# Exploring a minibinder's interface with a bacterial nucleotidyltransferase

The starting design is an 86-residue minibinder that lays its first strand along a bacterial nucleotidyltransferase. All structures and outcomes here are model-based predictions, untested by experiment.

Target: MKRDGVLRILAANREKLGRFSVKSIALFGSVARDEAVPGSDIDLLVEFSEPVGLFDFIRLKNHLEDLLQAPVDLVTPDALKDRIREKILREAIRAA

Starting binder: RNKLLEIGKEAFIEVLKFMKENLGEISDEEFEKLEKSYDKYPDNFSFIVEAARIDSKGNIFAVIDYNGKTIVLRREGGKTSVYELQ

Binder residues F47, V49, A52 and I54 make backbone hydrogen bonds to the target's L54, V52, T76 and L74, respectively. The binder's first and third helices gather around target F55, while its R1 and R53 form salt bridges with target D66 and D73.

## Trial 1: G8->S

With G8->S, predicted binding is diminished. Glycine only grazes target F55 and I58, and serine grazes F55 alone. The binder's R1 salt bridge and two other contacts disappear, suggesting that even this small side chain shifts the first helix.

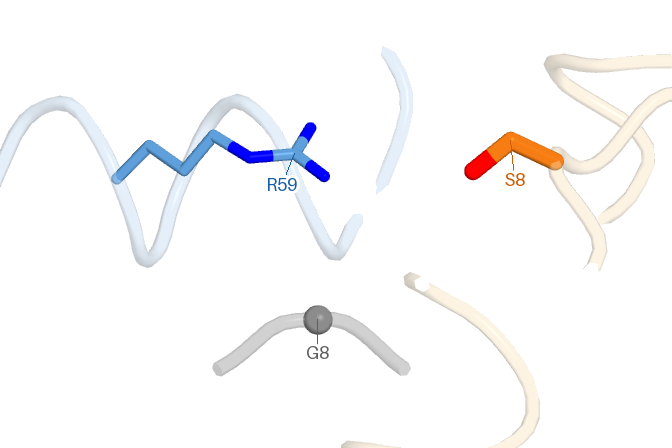
G8->S near target R59, with the old binder laid onto the new pose; old side chains are gray, new ones orange and target residues blue. These views use one predicted model apiece and draw its polar contacts as dashes; the text follows the consensus of the predictions, so the two can differ.

## Trial 2: L5->N, I48->M

The L5->N, I48->M variant is predicted to bind far less tightly than the running best. Polar asparagine gives up leucine's contact with target F55, and methionine keeps target P51 but loses V52. Either loss of hydrophobic contact could be responsible.

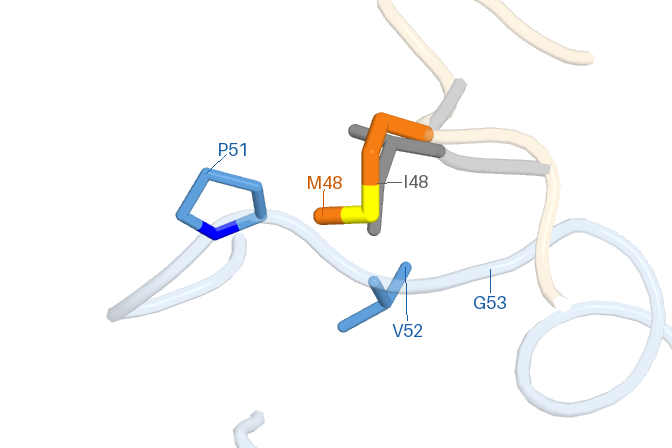
I48->M beside target P51, V52 and G53.

## Trial 3: P42->I, F47->K, A52->V

For P42->I, F47->K and A52->V together, computed affinity is about maintained. Isoleucine still meets target F55, and valine preserves alanine's contacts with target F57 and T76. Lysine loses the backbone bond to target L54, at no evident net cost.

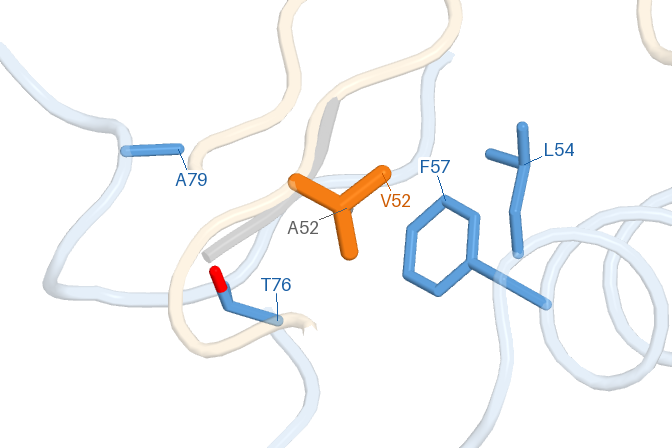
A52->V among target L54, F57, T76 and A79.

## Trial 4: K9->M, P42->E, I48->V

After K9->M, P42->E and I48->V, the binder is expected to roughly match the running best. Methionine takes over lysine's contact with target F55, glutamate only brushes that ring, and valine retains target P51 without V52. These peripheral contacts seem to have some slack.

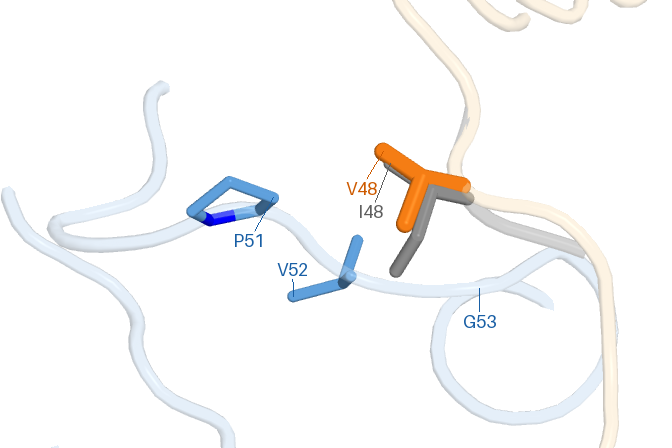
I48->V beside target P51, V52 and G53.

## Trial 5: P42->Y, S46->Y

P42->Y with S46->Y brings no clear change in predicted binding. Both positions leave target F55: Y42 hydrogen-bonds to target R59, and Y46 to target D56 and the backbone of P51 and G53. The new bonds may merely offset the lost contacts, and the starting design stays the running best.

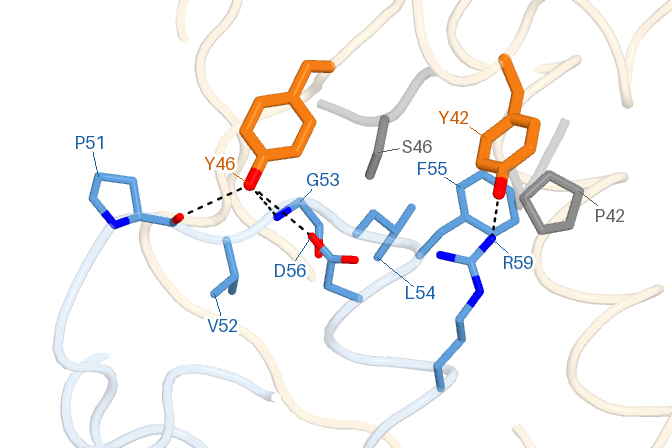
S46->Y and P42->Y along target P51 to D56 and R59.

## Trial 6: R1->S, D55->K

With R1->S and D55->K, predicted binding is greatly diminished, and the model cannot place the binder reliably. Serine cannot make arginine's salt bridge to target D66, while lysine reverses a charge near target K61. Repulsion there is plausible, but the two effects are not separated.

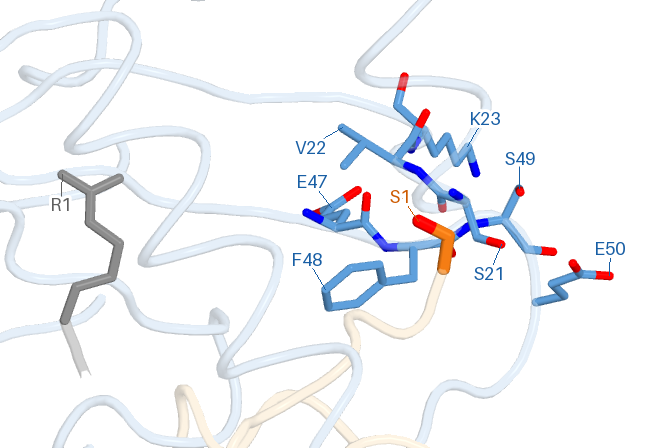
R1->S with the variant laid onto the earlier design's pose, near target S21 to K23 and E47 to E50.

## Trial 7: L5->Y, V49->A

The L5->Y, V49->A variant is modelled to bind less tightly than the running best. Tyrosine finds no lasting replacement for leucine's contact with target F55. Alanine keeps the backbone bond to target V52 but loses valine's packing against V52, G53 and L54, probably leaving that hydrophobic patch underfilled.

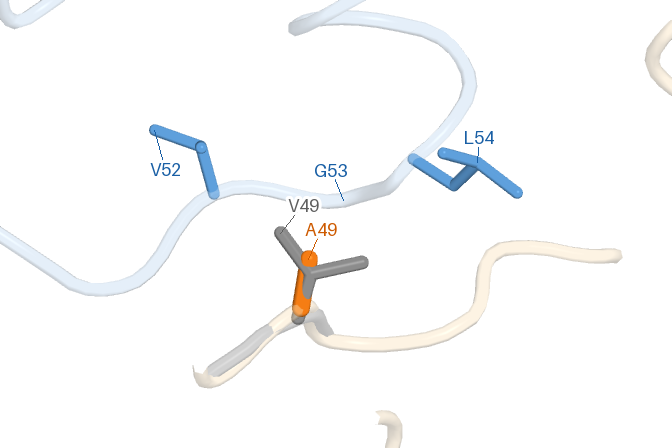
V49->A facing target V52, G53 and L54.

## Trial 8: P42->V

With P42->V, computed affinity improves, and this variant becomes the running best. Valine touches target F55 just as proline does. Elsewhere, binder L4 and L5 gain target N62, while binder S46 loses its hydrogen bonds and D43 approaches the like-charged target D56. The benefit may come from a resettling of the helices, though these mixed changes do not establish it.

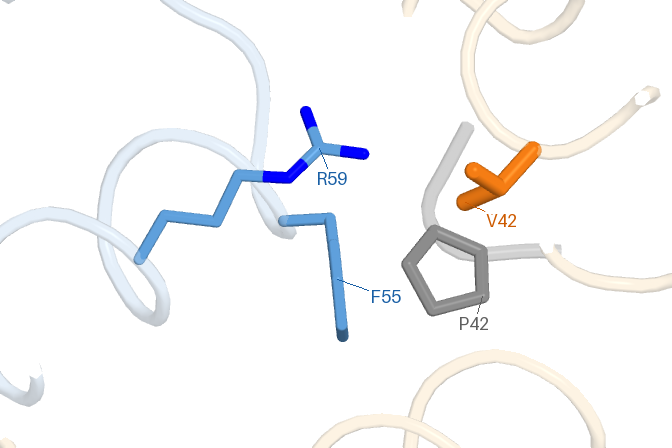
P42->V beside target F55 and R59.

## Trial 9: T70->K

After T70->K, the binder is expected to lose affinity relative to the running best. Neither threonine nor lysine touches the target consistently. Binder L5 loses target N62 and binder L4 regains target I58, but the contacts offer no direct explanation.

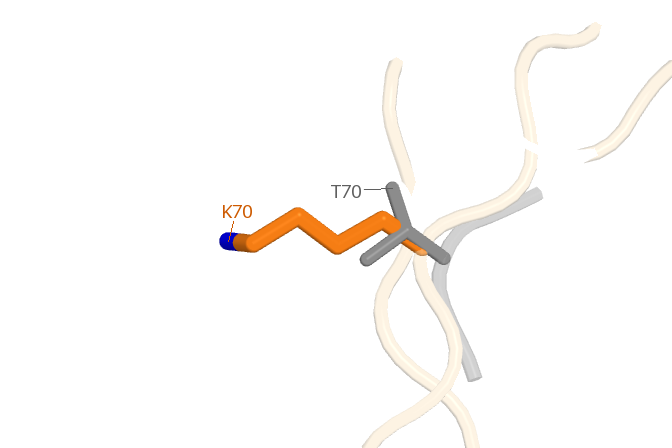
T70->K, with no target residue close enough to draw.

## Trial 10: A52->W

A52->W causes a large decrease in predicted binding. Tryptophan keeps alanine's contacts with target F57 and T76 and reaches further, to target V52, G53 and L54. Meanwhile, binder L4 and L5 leave target N62. The bulky ring probably fits only by displacing other parts of the interface.

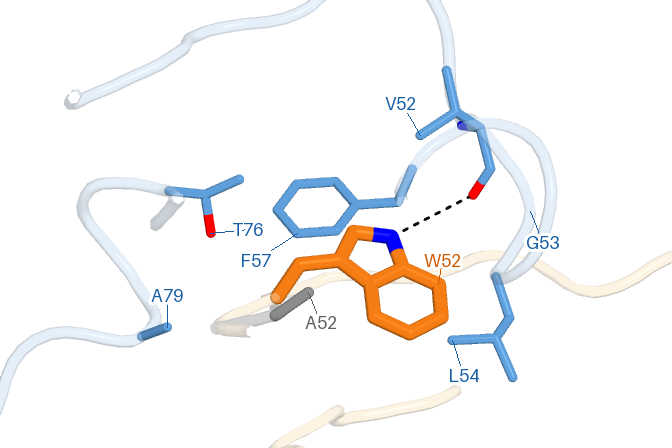
A52->W among target V52, G53, L54, F57, T76 and A79.

## Trial 11: L5->I, I48->E, V49->A

With L5->I, I48->E and V49->A, modelled binding is much diminished. Isoleucine loosens the contact with target N62, glutamate puts a charge against nonpolar target P51, and alanine again loses target L54. The binder's R53 salt bridge also goes. Both V49->A variants fare poorly, although neither isolates that replacement.

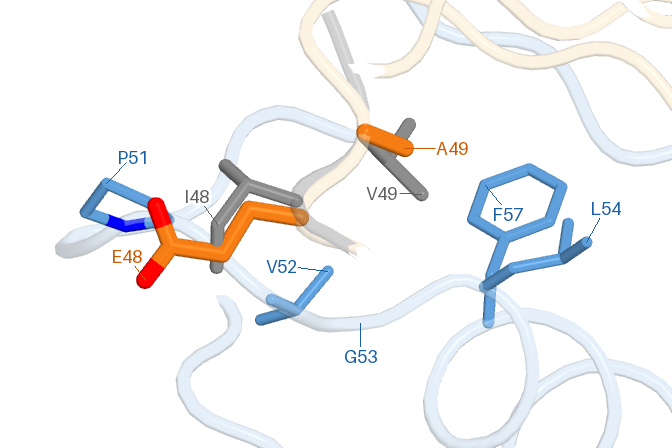
V49->A and I48->E along target P51 to L54 and F57.

## Trial 12: L4->V, F12->W, V49->I

The L4->V, F12->W, V49->I variant is predicted to bind more tightly and takes over as the running best. V4 keeps leucine's contacts with target K61 and N62, while W12 largely gives up target L54 and F55. I49 extends valine's packing from target L54 to V52 and F57 as well. Fuller coverage of this patch is an attractive explanation, but the three replacements share the result.

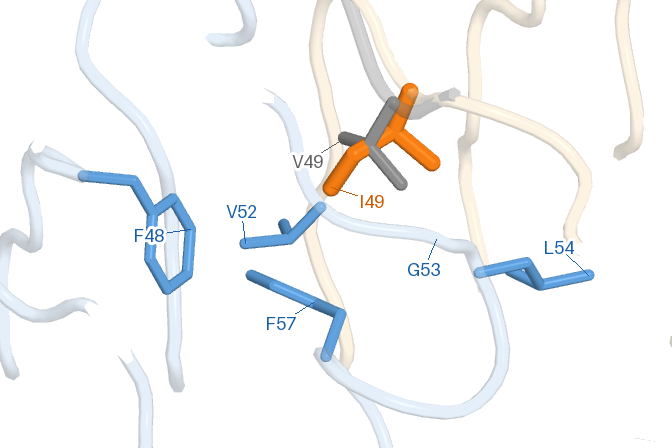
V49->I among target F48, V52, G53, L54 and F57.

## Trial 13: F47->Y, E50->D

For F47->Y with E50->D, computed affinity worsens sharply. Tyrosine keeps the backbone bond to target L54, and aspartate, like glutamate, only skims target D78. Binder L5 loses target F55, R59 and N62, but nothing at the replaced positions explains so large a drop.

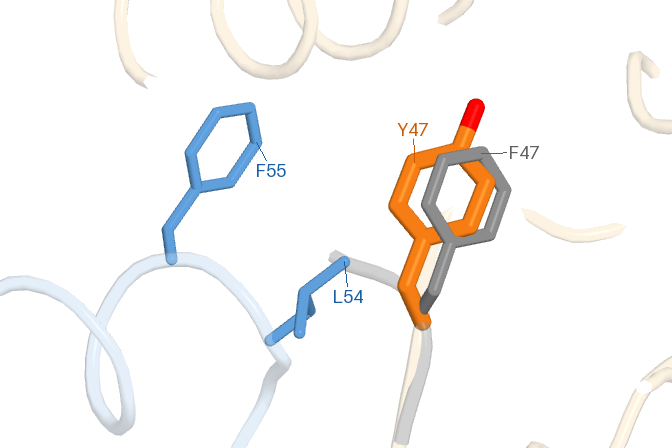
F47->Y beside target L54 and F55.

## Trial 14: R1->S, W12->F

After R1->S and W12->F, the binder is expected to gain affinity, and both replacements are carried forward. Arginine by now hardly reaches target D66, whereas S1 makes a backbone hydrogen bond to target N62. Restored F12 sits against target L54 and F55 again, apparently fitting better than tryptophan. Since R1->S is tolerated here, D55->K becomes the likelier cause of the result in trial 6.

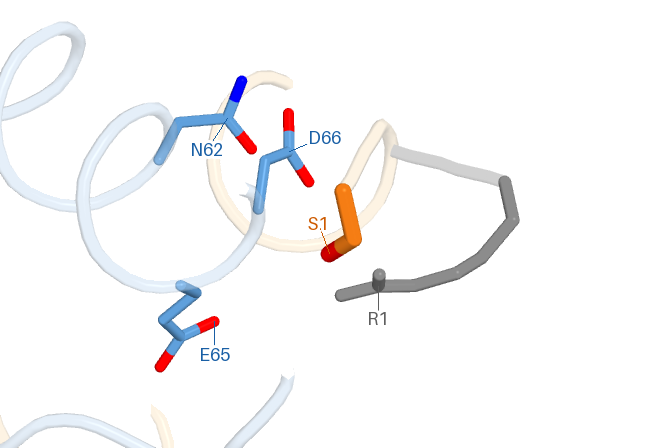
R1->S near target N62, E65 and D66, with the old binder laid onto the new pose.

## Trial 15: Y38->L, D43->S

Y38->L with D43->S decreases predicted binding. Leucine loses tyrosine's contact with target F55, and binder F12 also comes away from target L54 and F55. Serine removes the like-charge encounter with target D56 but sacrifices a salt bridge to target R59, so any relief seems outweighed.

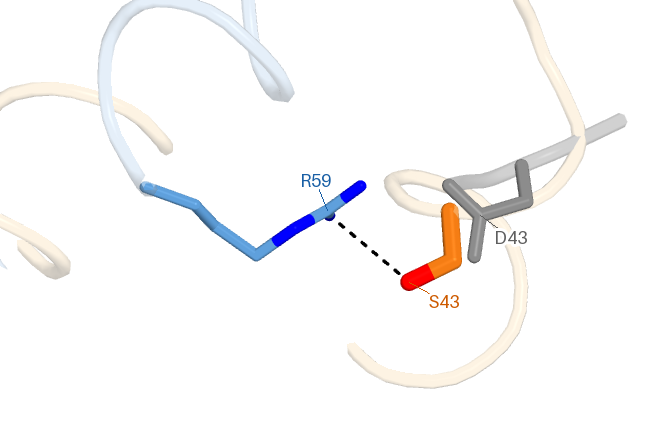
D43->S near target R59.

## Trial 16: G8->F, F12->G, A52->H

With G8->F, F12->G and A52->H, modelled binding is strongly diminished. F8 gains target I58, but G12 has no side chain to cover target L54 and F55. Histidine trades alanine's contact with target F57 for D78 and A79. Binder V4 and L5 both lose target N62, suggesting that the first helix has moved.

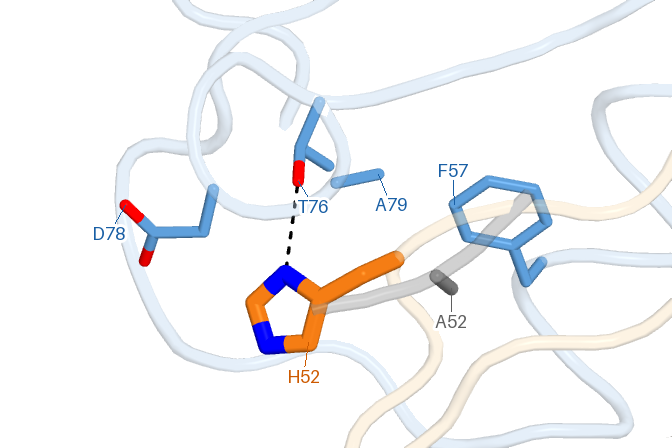
A52->H among target F57, T76, D78 and A79.

## Trial 17: R53->M, I54->E, S56->V

The R53->M, I54->E, S56->V variant is predicted to bind far less tightly, and no dependable arrangement emerges. Methionine cannot form the salt bridge to target D73, glutamate brings charge to where isoleucine meets target F57, and valine lacks serine's hydroxyl for target D41. Any of these could undermine the strand pairing.

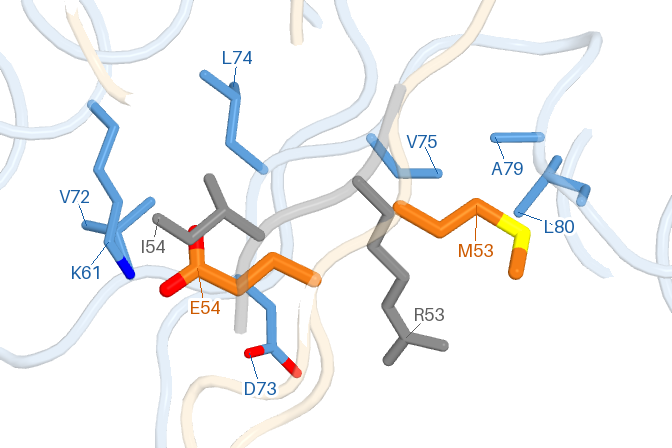
I54->E and R53->M with the variant laid onto the earlier design's pose, near target K61, V72 to V75, A79 and L80.

## Trial 18: A52->I

With A52->I, computed affinity worsens. Isoleucine reproduces alanine's contacts with target F57 and T76, so no lost interaction accounts for this. Given that valine is tolerated in trial 3 and tryptophan is costly, limited room is a reasonable inference.

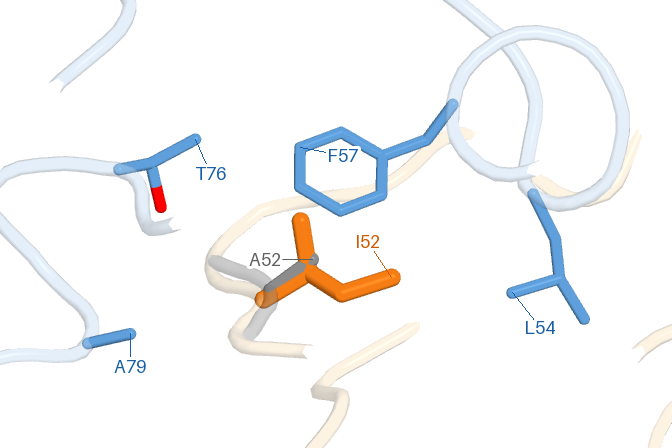
A52->I among target L54, F57, T76 and A79.

## Trial 19: A51->M, A52->N

After A51->M and A52->N, the binder is expected to lose much of its affinity, and its placement becomes uncertain. In the running best, these alanines lie against target D78, A79 and F57. Larger side chains, one of them polar, probably obstruct that close approach.

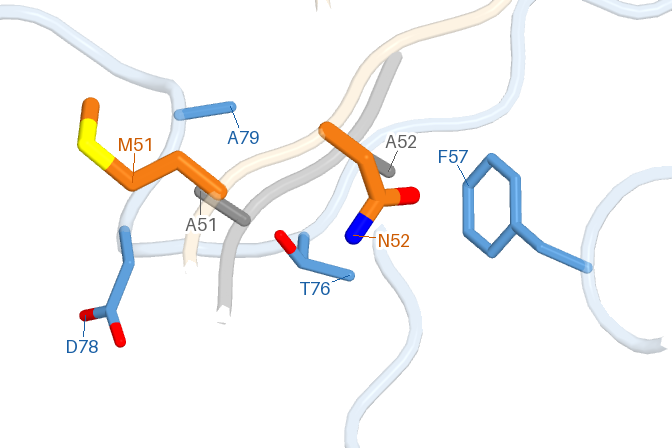
A52->N and A51->M near target F57, T76, D78 and A79.

## What the target wants from a binder

The best design overall comes from trial 14 and differs from the start by R1->S, L4->V, P42->V and V49->I. It has a confidently modelled interface and is predicted to bind far better than the starting design.

Final binder: SNKVLEIGKEAFIEVLKFMKENLGEISDEEFEKLEKSYDKYVDNFSFIIEAARIDSKGNIFAVIDYNGKTIVLRREGGKTSVYELQ

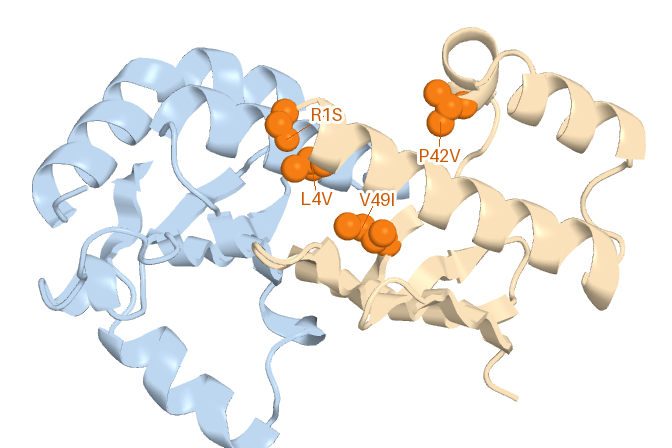
The final complex, with the target pale blue, the binder pale orange and side chains that differ from the start as orange spheres.

The predictions favor a binder strand that hydrogen-bonds to the target's backbone at V52, L54, L74 and T76. Along it, they favor isoleucine at binder position 49 to cover target V52, L54 and F57, and alanine at 51 and 52, where space appears tight. The binder's hydrophobic I54 and its polar partners for target D73 and D41, R53 and S56, are worth keeping, though they are only tested together.

Around target F55, the predictions favor binder F12, Y38 and V42, with D43 paired to target R59 and L5 beside target N62. They argue against bulk at binder position 52, enlarging G8 and, less certainly, shrinking residue 49 or placing a positive charge at 55. Extra contacts alone do not assure better predicted binding, especially when the rest of the interface must shift to accommodate them.